# Editing a minibinder against a mycobacterial porin

The starting design is an 82-residue minibinder that lays its fifth strand alongside a strand of its target, a porin from Mycobacteriaceae. All structures and binding effects described here come from computation, and none has been measured.

Target sequence: MGLPNATHQASATAVKNIGAYISLHTDAGSTQITGSDEAAGITRKQTTWNAGAWNSGLGRFVYTGSEVNIPVAAGTIKGGGIWSAVSSGTFAGSDRFAGGDVIVAGTNGSIDVTPTVMG

Starting design: DSDEFEGMSQEIRLSNGETFRLEVSPGNTLFRNADGVVLAAFRRDFDLASSFSFSYRVSDEVPDPLFEEMRERAEEFLEEAA

Folding the sequences together gives this model.
């Protein structure tokens, strides 16, 4: 059923080390390679990863980042993403929000996002 | 989504006097308001292929004290034996 815990930890750590800058994304799907669906006008916010821990229910090693607040214009946001830098940089990946689409109303909206990386 | 009751769910009244639907699904724990809108989502990821998960709250609808209460209730709900 997979790999030893140490291997899962190494995989999670490699992904976590790509970056800590959180973005918002507008794609219906979560399989973006380049992050080109990043929502216009957002500023990526830097999370702080915890020390990580084994999650026996998932069978994975898990890093959780501190919550970040990302202001965003009115519209529909479908998921989050992770980058190595506040602008440009390396795209680590993205996925859809667990609860489905987030609809931001008004011109002063924001979303508080808590990211997790697993191996 | 098939319906609002998937796996485990309950209607709960939080300390602000508002009623929410707490819903647990294979990947997520959600808080829906009376209109069915998800205001906060806490991850529970069962997809072994996924390397990422994102929990959220709608910032202007879920202030810190309410979010903390939601987190506590979500944890209690998941820990309760049937």
């Amino acid at each position: 059923m997979g790999l030893p815990n140490a291997t899962h930890q190494a995989s999670a750590t490699a992904v976590k080390n790509i970056g800590a800058y959180i973005s918002l994304h507008t794609d219906a799907g979560s399989t973006q390679i380049t992050g080109s669906d990043e929502a216009a006008g957002i500023t990526r916010k830097q999370t702080t990863w915890n020390a990580g821990a084994w999650n026996s229910g998932l069978g994975r090693f898990v890093y959780t980042g501190s919550e970040v607040n990302i202001p965003v214009a009115a519209g529909t946001i479908k998921g989050g993403g992770i980058w190595s830098a506040v602008s440009s940089g390396t795209f680590a990946g993205s996925d859809r929000f667990a609860g489905g689409d987030v609809i931001v109303a008004g011109t002063n909206g924001s979303i508080d996002v808590t990211p997790t990386v697993m191996g | 989504d098939s319906d609002e009751f998937e796996g485990m769910s309950q209607e709960i009244r939080l300390s602000n006097g508002e009623t929410f639907r707490l819903e647990v699904s294979p990947g997520n724990t959600l808080f829906r308001n009376a209109d069915g809108v998800v205001l906060a989502a806490f991850r529970r990821d069962f997809d072994l292929a996924s390397s990422f998960s994102f929990s959220y709250r709608v910032s202007d609808e879920v202030p810190d004290p309410l979010f903390e209460e939601m987190r506590e209730r979500a944890e209690e709900f998941l820990e309760e034996a049937a």

Binder residues S51, S53, S55 and R57 form backbone hydrogen bonds with target M118, T116, T114 and D112, respectively. Between them, binder F52, F54 and Y56 rest on a largely nonpolar surface. Each round edits the baseline, the best design so far.

## Round 1: S51A, S53G and S55D

If this variant were built, would it beat the baseline at binding?

Result: Probably not; they are predicted to be about even. The three serines pair through their backbones with target M118, T116 and T114. The variant cannot be placed reliably, so whether those bonds survive is unknown. The baseline stays.

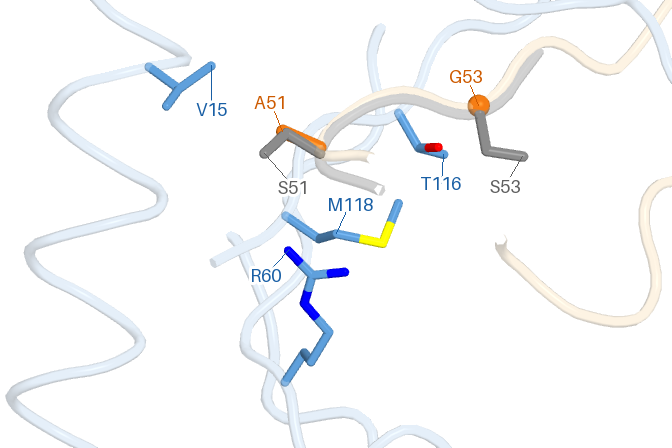
S53G and S51A near target V15, T116 and M118, with old side chains in gray, new ones in orange and target residues in blue. These views use one predicted model apiece and draw its polar contacts as dashes; the text counts only contacts that most of the models share.

## Round 2: S50P

True or false: with S50P, predicted binding falls below the baseline's.

Result: True, so the edit is dropped. In the loop before the pairing strand, binder S50 hydrogen-bonds to target D95 and, through its backbone, to R60. Proline lacks a hydroxyl and restricts the backbone, which may matter here, although the variant's position on the target is uncertain.

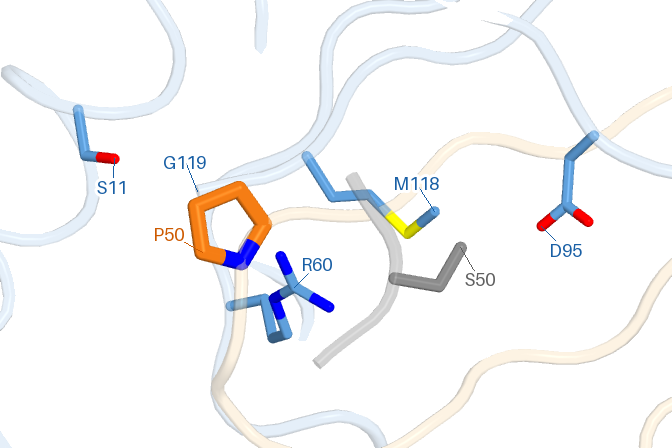
S50P overlaid on the earlier design's pose, near target R60, D95 and M118.

## Round 3: L30V, Y56W and F67Y

Could you say whether these edits together favor binding?

Result: Yes, they are predicted to, and all three enter the baseline. Binder Y56 lay against target F97, G99, V102 and I111. Tryptophan keeps F97 and V102 and adds a hydrogen bond to the A98 backbone, which its ring NH is suited to donate.

In the binder's third strand, the shorter V30 only brushes target G99, while N28 shifts its hydrogen bond from A98 to G99. Binder Y67, in the helix, grazes target E67 and T114. No single edit can be credited with the gain.

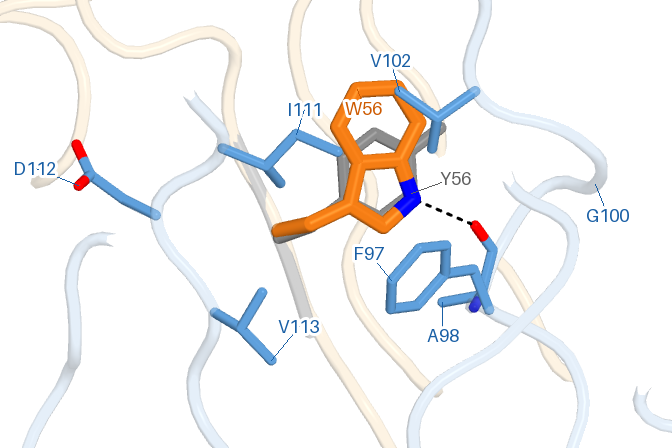
Y56W among target F97, A98, V102 and I111.

## Round 4: F54H

Would an F54H variant outdo the baseline?

Result: Probably not; it is predicted to fall far short and is discarded. Binder F54 fills a pocket lined by target G80, G81, I82, D95, F97, V113 and P115. The more polar histidine plausibly suits these mostly nonpolar walls poorly, though no dependable pose shows how it sits.

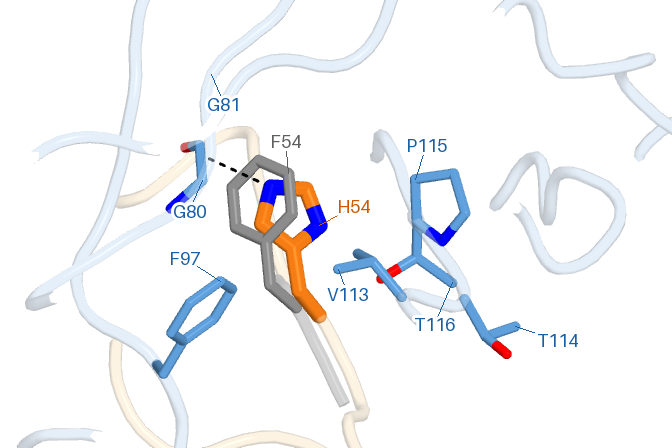
F54H near target G80, G81, F97 and V113.

## Round 5: F54M

True or false: F54M weakens predicted binding.

Result: False; it is predicted to bind far better and becomes the baseline. Methionine keeps nearly all the pocket contacts, and its backbone hydrogen-bonds to target D95 where phenylalanine's bonded to A98. A flexible, nonpolar chain may fit this space better than a rigid ring. The gain comes even though binder N28 lets go of target G99 and binder S50 loses its bond to D95.

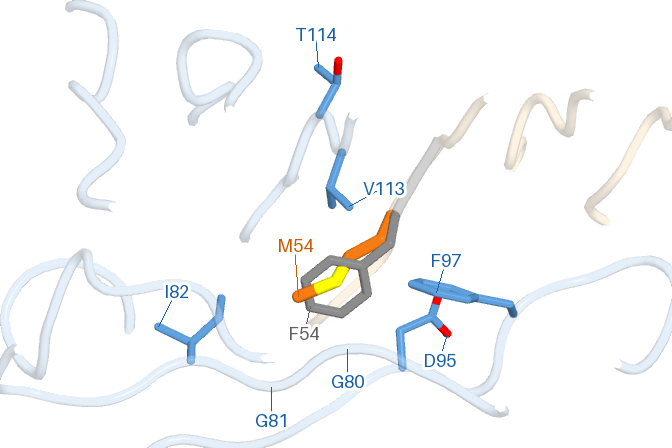
F54M among target G80, G81, I82, D95 and F97.

## Round 6: L48I

Is L48I a favorable change for binding?

Result: No, it is predicted to be unfavorable, and leucine stays. Binder L48 leans on target R60 from a loop, whereas isoleucine hardly reaches it. Branching closer to the backbone probably puts the same bulk in a less useful place.

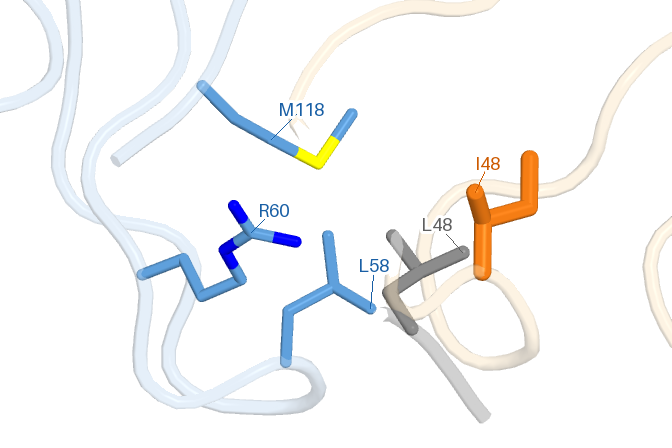
L48I near target L58, R60 and M118.

## Round 7: S53R

Supposing S53R were made, would it bind better than the baseline?

Result: Probably not; predicted binding is much weaker, so it is rejected. Arginine keeps the strand pairing with target T116 and adds a salt bridge to D95, but binder S50 loses its backbone bond to target R60. The long side chain may crowd the neighboring loop, at a cost the salt bridge does not repay.

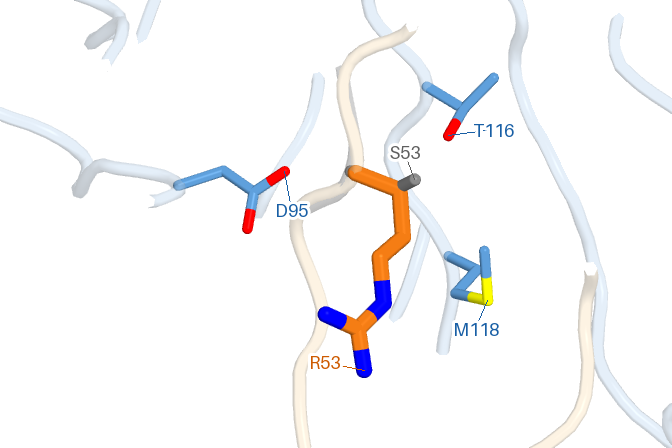
S53R near target D95, T116 and M118.

## Round 8: S55Y

True or false: the S55Y variant is expected to bind less well than the baseline.

Result: True, by a wide margin, and serine is kept. Binder S55 pairs with the backbone of target T114. A large ring might disturb that pairing, but with no trustworthy placement for the variant, this is conjecture.

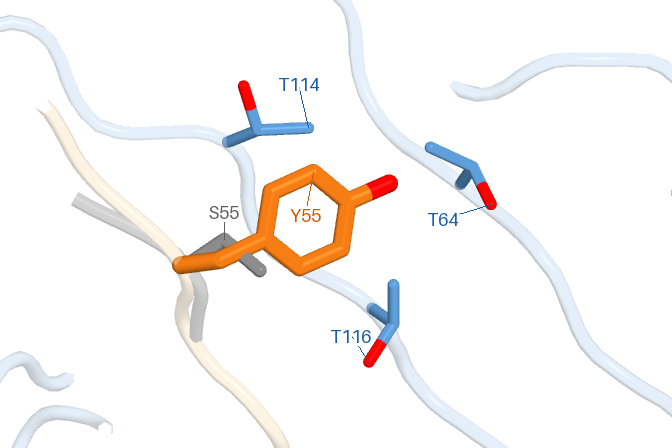
S55Y near target T64, T114 and T116.

## Round 9: S53G

Does S53G on its own help binding?

Result: Yes, the prediction is favorable, and it joins the baseline. Glycine retains the backbone bond to target T116. Nearby, the hold on target R60 passes from binder S50 to a D45 salt bridge and an F46 backbone bond, and binder S51 settles against target V15. Removing the side chain may give this loop room, consistent with the poor prediction for arginine. The companion edits in round 1 may have masked the benefit.

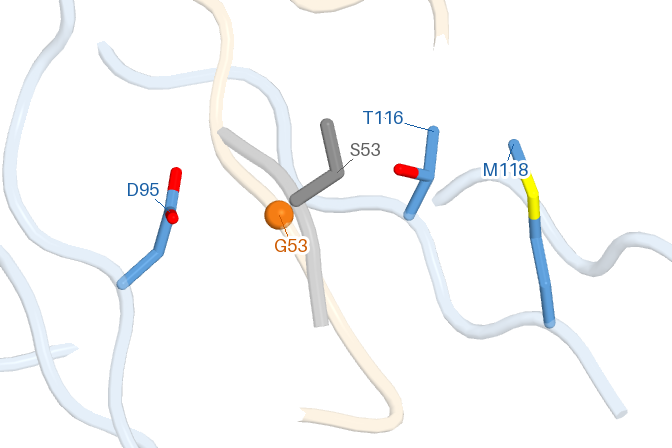
S53G near target D95, T116 and M118.

## Round 10: Y67N

If built, would Y67N surpass the baseline?

Result: Probably not; it is predicted to be far weaker and is set aside. Binder Y67 only grazes target E67, and the variant has no reliable pose, so the contacts do not explain the loss. The aromatic ring may support the binder's own fold.

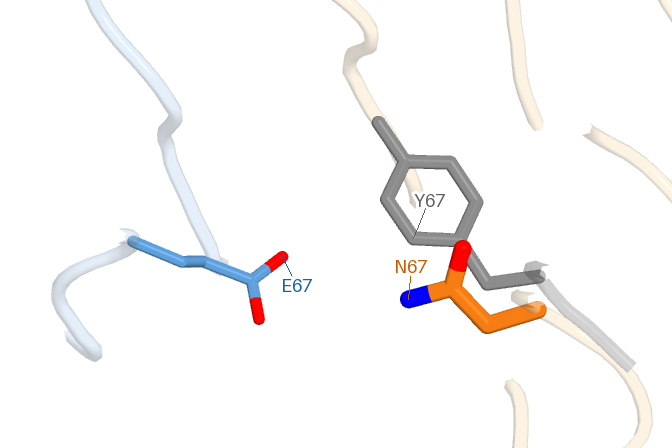
Y67N overlaid on the earlier design's pose, near target E67.

## Round 11: P26R, S50L and M54F

True or false: together, these edits lower predicted binding.

Result: True, and sharply; none is kept. Binder P26 has no steady contact with the target, S50 skims target S94, and M54 fills the pocket. The variant's placement is uncertain, and this round alone cannot divide the blame.

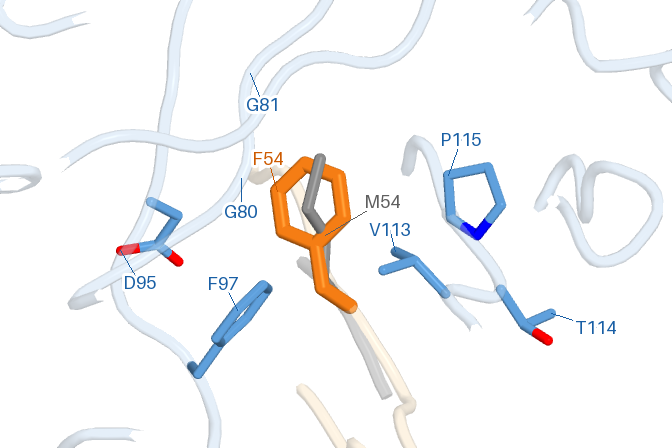
M54F near target G80, G81, D95 and F97.

## Round 12: M54F

Is M54F alone a favorable change?

Result: No, it is predicted to be strongly unfavorable, so methionine remains. Phenylalanine fills the pocket and regains its backbone bond to target A98, while binder N28 returns to target G99. However, the backbone bond to target D95 disappears, along with binder D45's salt bridge to R60 and the packing of binder V30 and V38. Together with round 5, this suggests that the ring seats the binder less well.

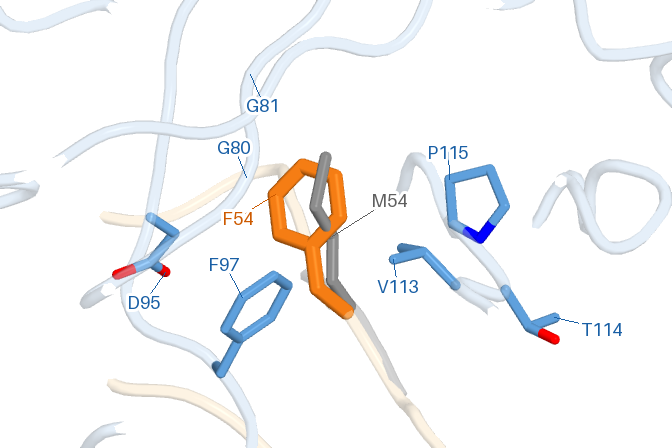
M54F among target G80, G81, F97, V113 and P115.

## Round 13: F52S

Would a binder carrying F52S beat the baseline?

Result: Probably not; it is predicted to fall short and is dropped. Binder F52 covers target I82, A92, G93 and V117, while serine makes only glancing contacts there. A small polar group probably leaves this nonpolar patch underfilled.

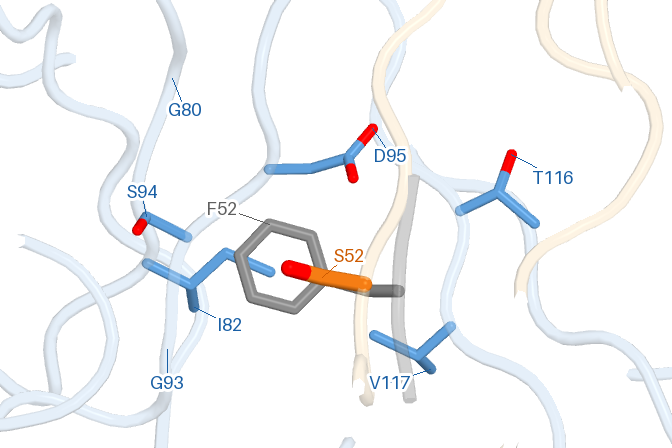
F52S near target I82, G93, S94 and V117.

## Round 14: F52L

True or false: F52L reduces predicted binding.

Result: False; it is expected to bind about as well, so the baseline is unchanged. Leucine keeps target I82 and G93 and trades A92 and V117 for S94 and D95. Compared with serine, this suggests that nonpolar bulk matters here more than an aromatic ring.

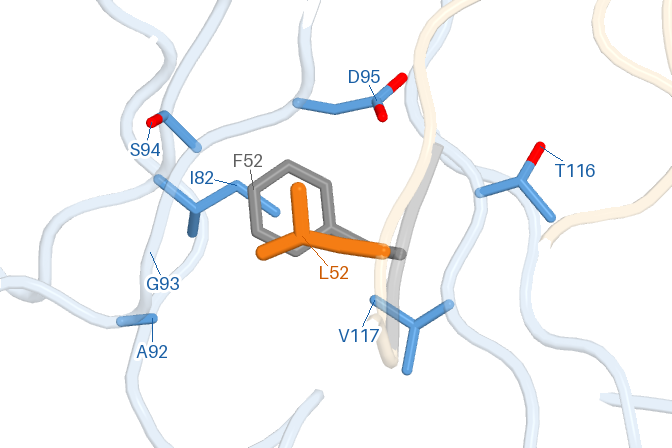
F52L among target I82, A92, G93, D95 and V117.

## Round 15: S50L

Can S50L by itself be called favorable?

Result: No, predicted binding drops steeply, and serine stays. Binder S50 scarcely meets target S94, whereas leucine rests against target V15. That added contact does not explain the loss. Given the proline result, this loop may need a small, adaptable residue.

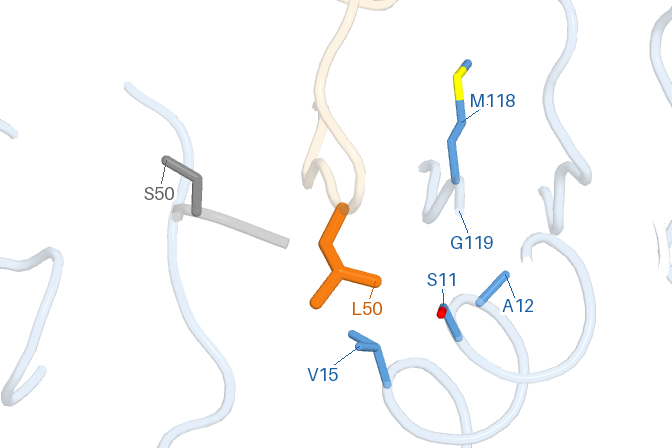
S50L, with the old binder overlaid on the new pose, near target S11, V15 and M118.

## Round 16: F46P

Assuming F46P were built, would it improve on the baseline?

Result: Probably not; the two are predicted to be level, and phenylalanine is retained. Proline gives up binder F46's backbone bond to target R60 and its packing against T116 and M118. Binder S50 takes over the R60 bond, and V30 and A41 gain contacts with target G99 and A98, which may compensate.

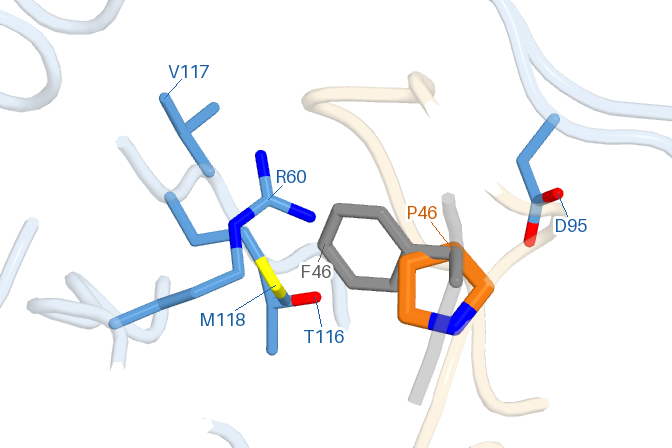
F46P near target R60, D95, T116 and M118.

## What this target wants from a binder

The best design is the round 9 baseline, carrying L30V, S53G, F54M, Y56W and F67Y. It is predicted to bind far better than the starting design, with a confidently modelled interface.

Final design: DSDEFEGMSQEIRLSNGETFRLEVSPGNTVFRNADGVVLAAFRRDFDLASSFGMSWRVSDEVPDPLYEEMRERAEEFLEEAA

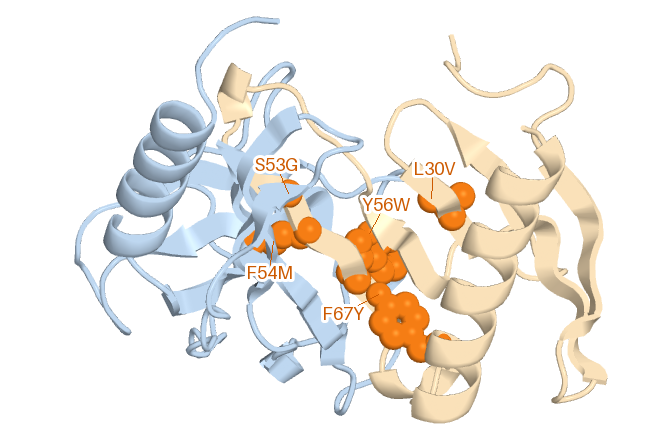
The final complex, with the target in pale blue, the binder in pale orange and side chains that differ from the start as orange spheres.

The predictions favor a binder strand that pairs with the target's backbone from D112 to M118 and presents nonpolar side chains at alternating positions. Phenylalanine or leucine suits binder position 52, over target I82 and G93. Methionine is clearly preferred at 54, in the pocket by target G80, G81 and F97. Tryptophan at 56 covers target F97 and V102, though it was only tried alongside other edits.

Polar contacts anchor both ends of the modelled strand. Binder R57 forms salt bridges with target E67 and D112, and S59 hydrogen-bonds to N69, S110 and D112. At the other end, binder D45 and R43 pair with target R60 and D95. None of these four binder residues was varied.

The predictions also favor glycine at binder position 53, serine at 50, and keeping L48 and Y67. They argue against bulky side chains at 53 and 55, proline or leucine at 50, serine at 52, histidine or phenylalanine at 54, isoleucine at 48 and asparagine at 67.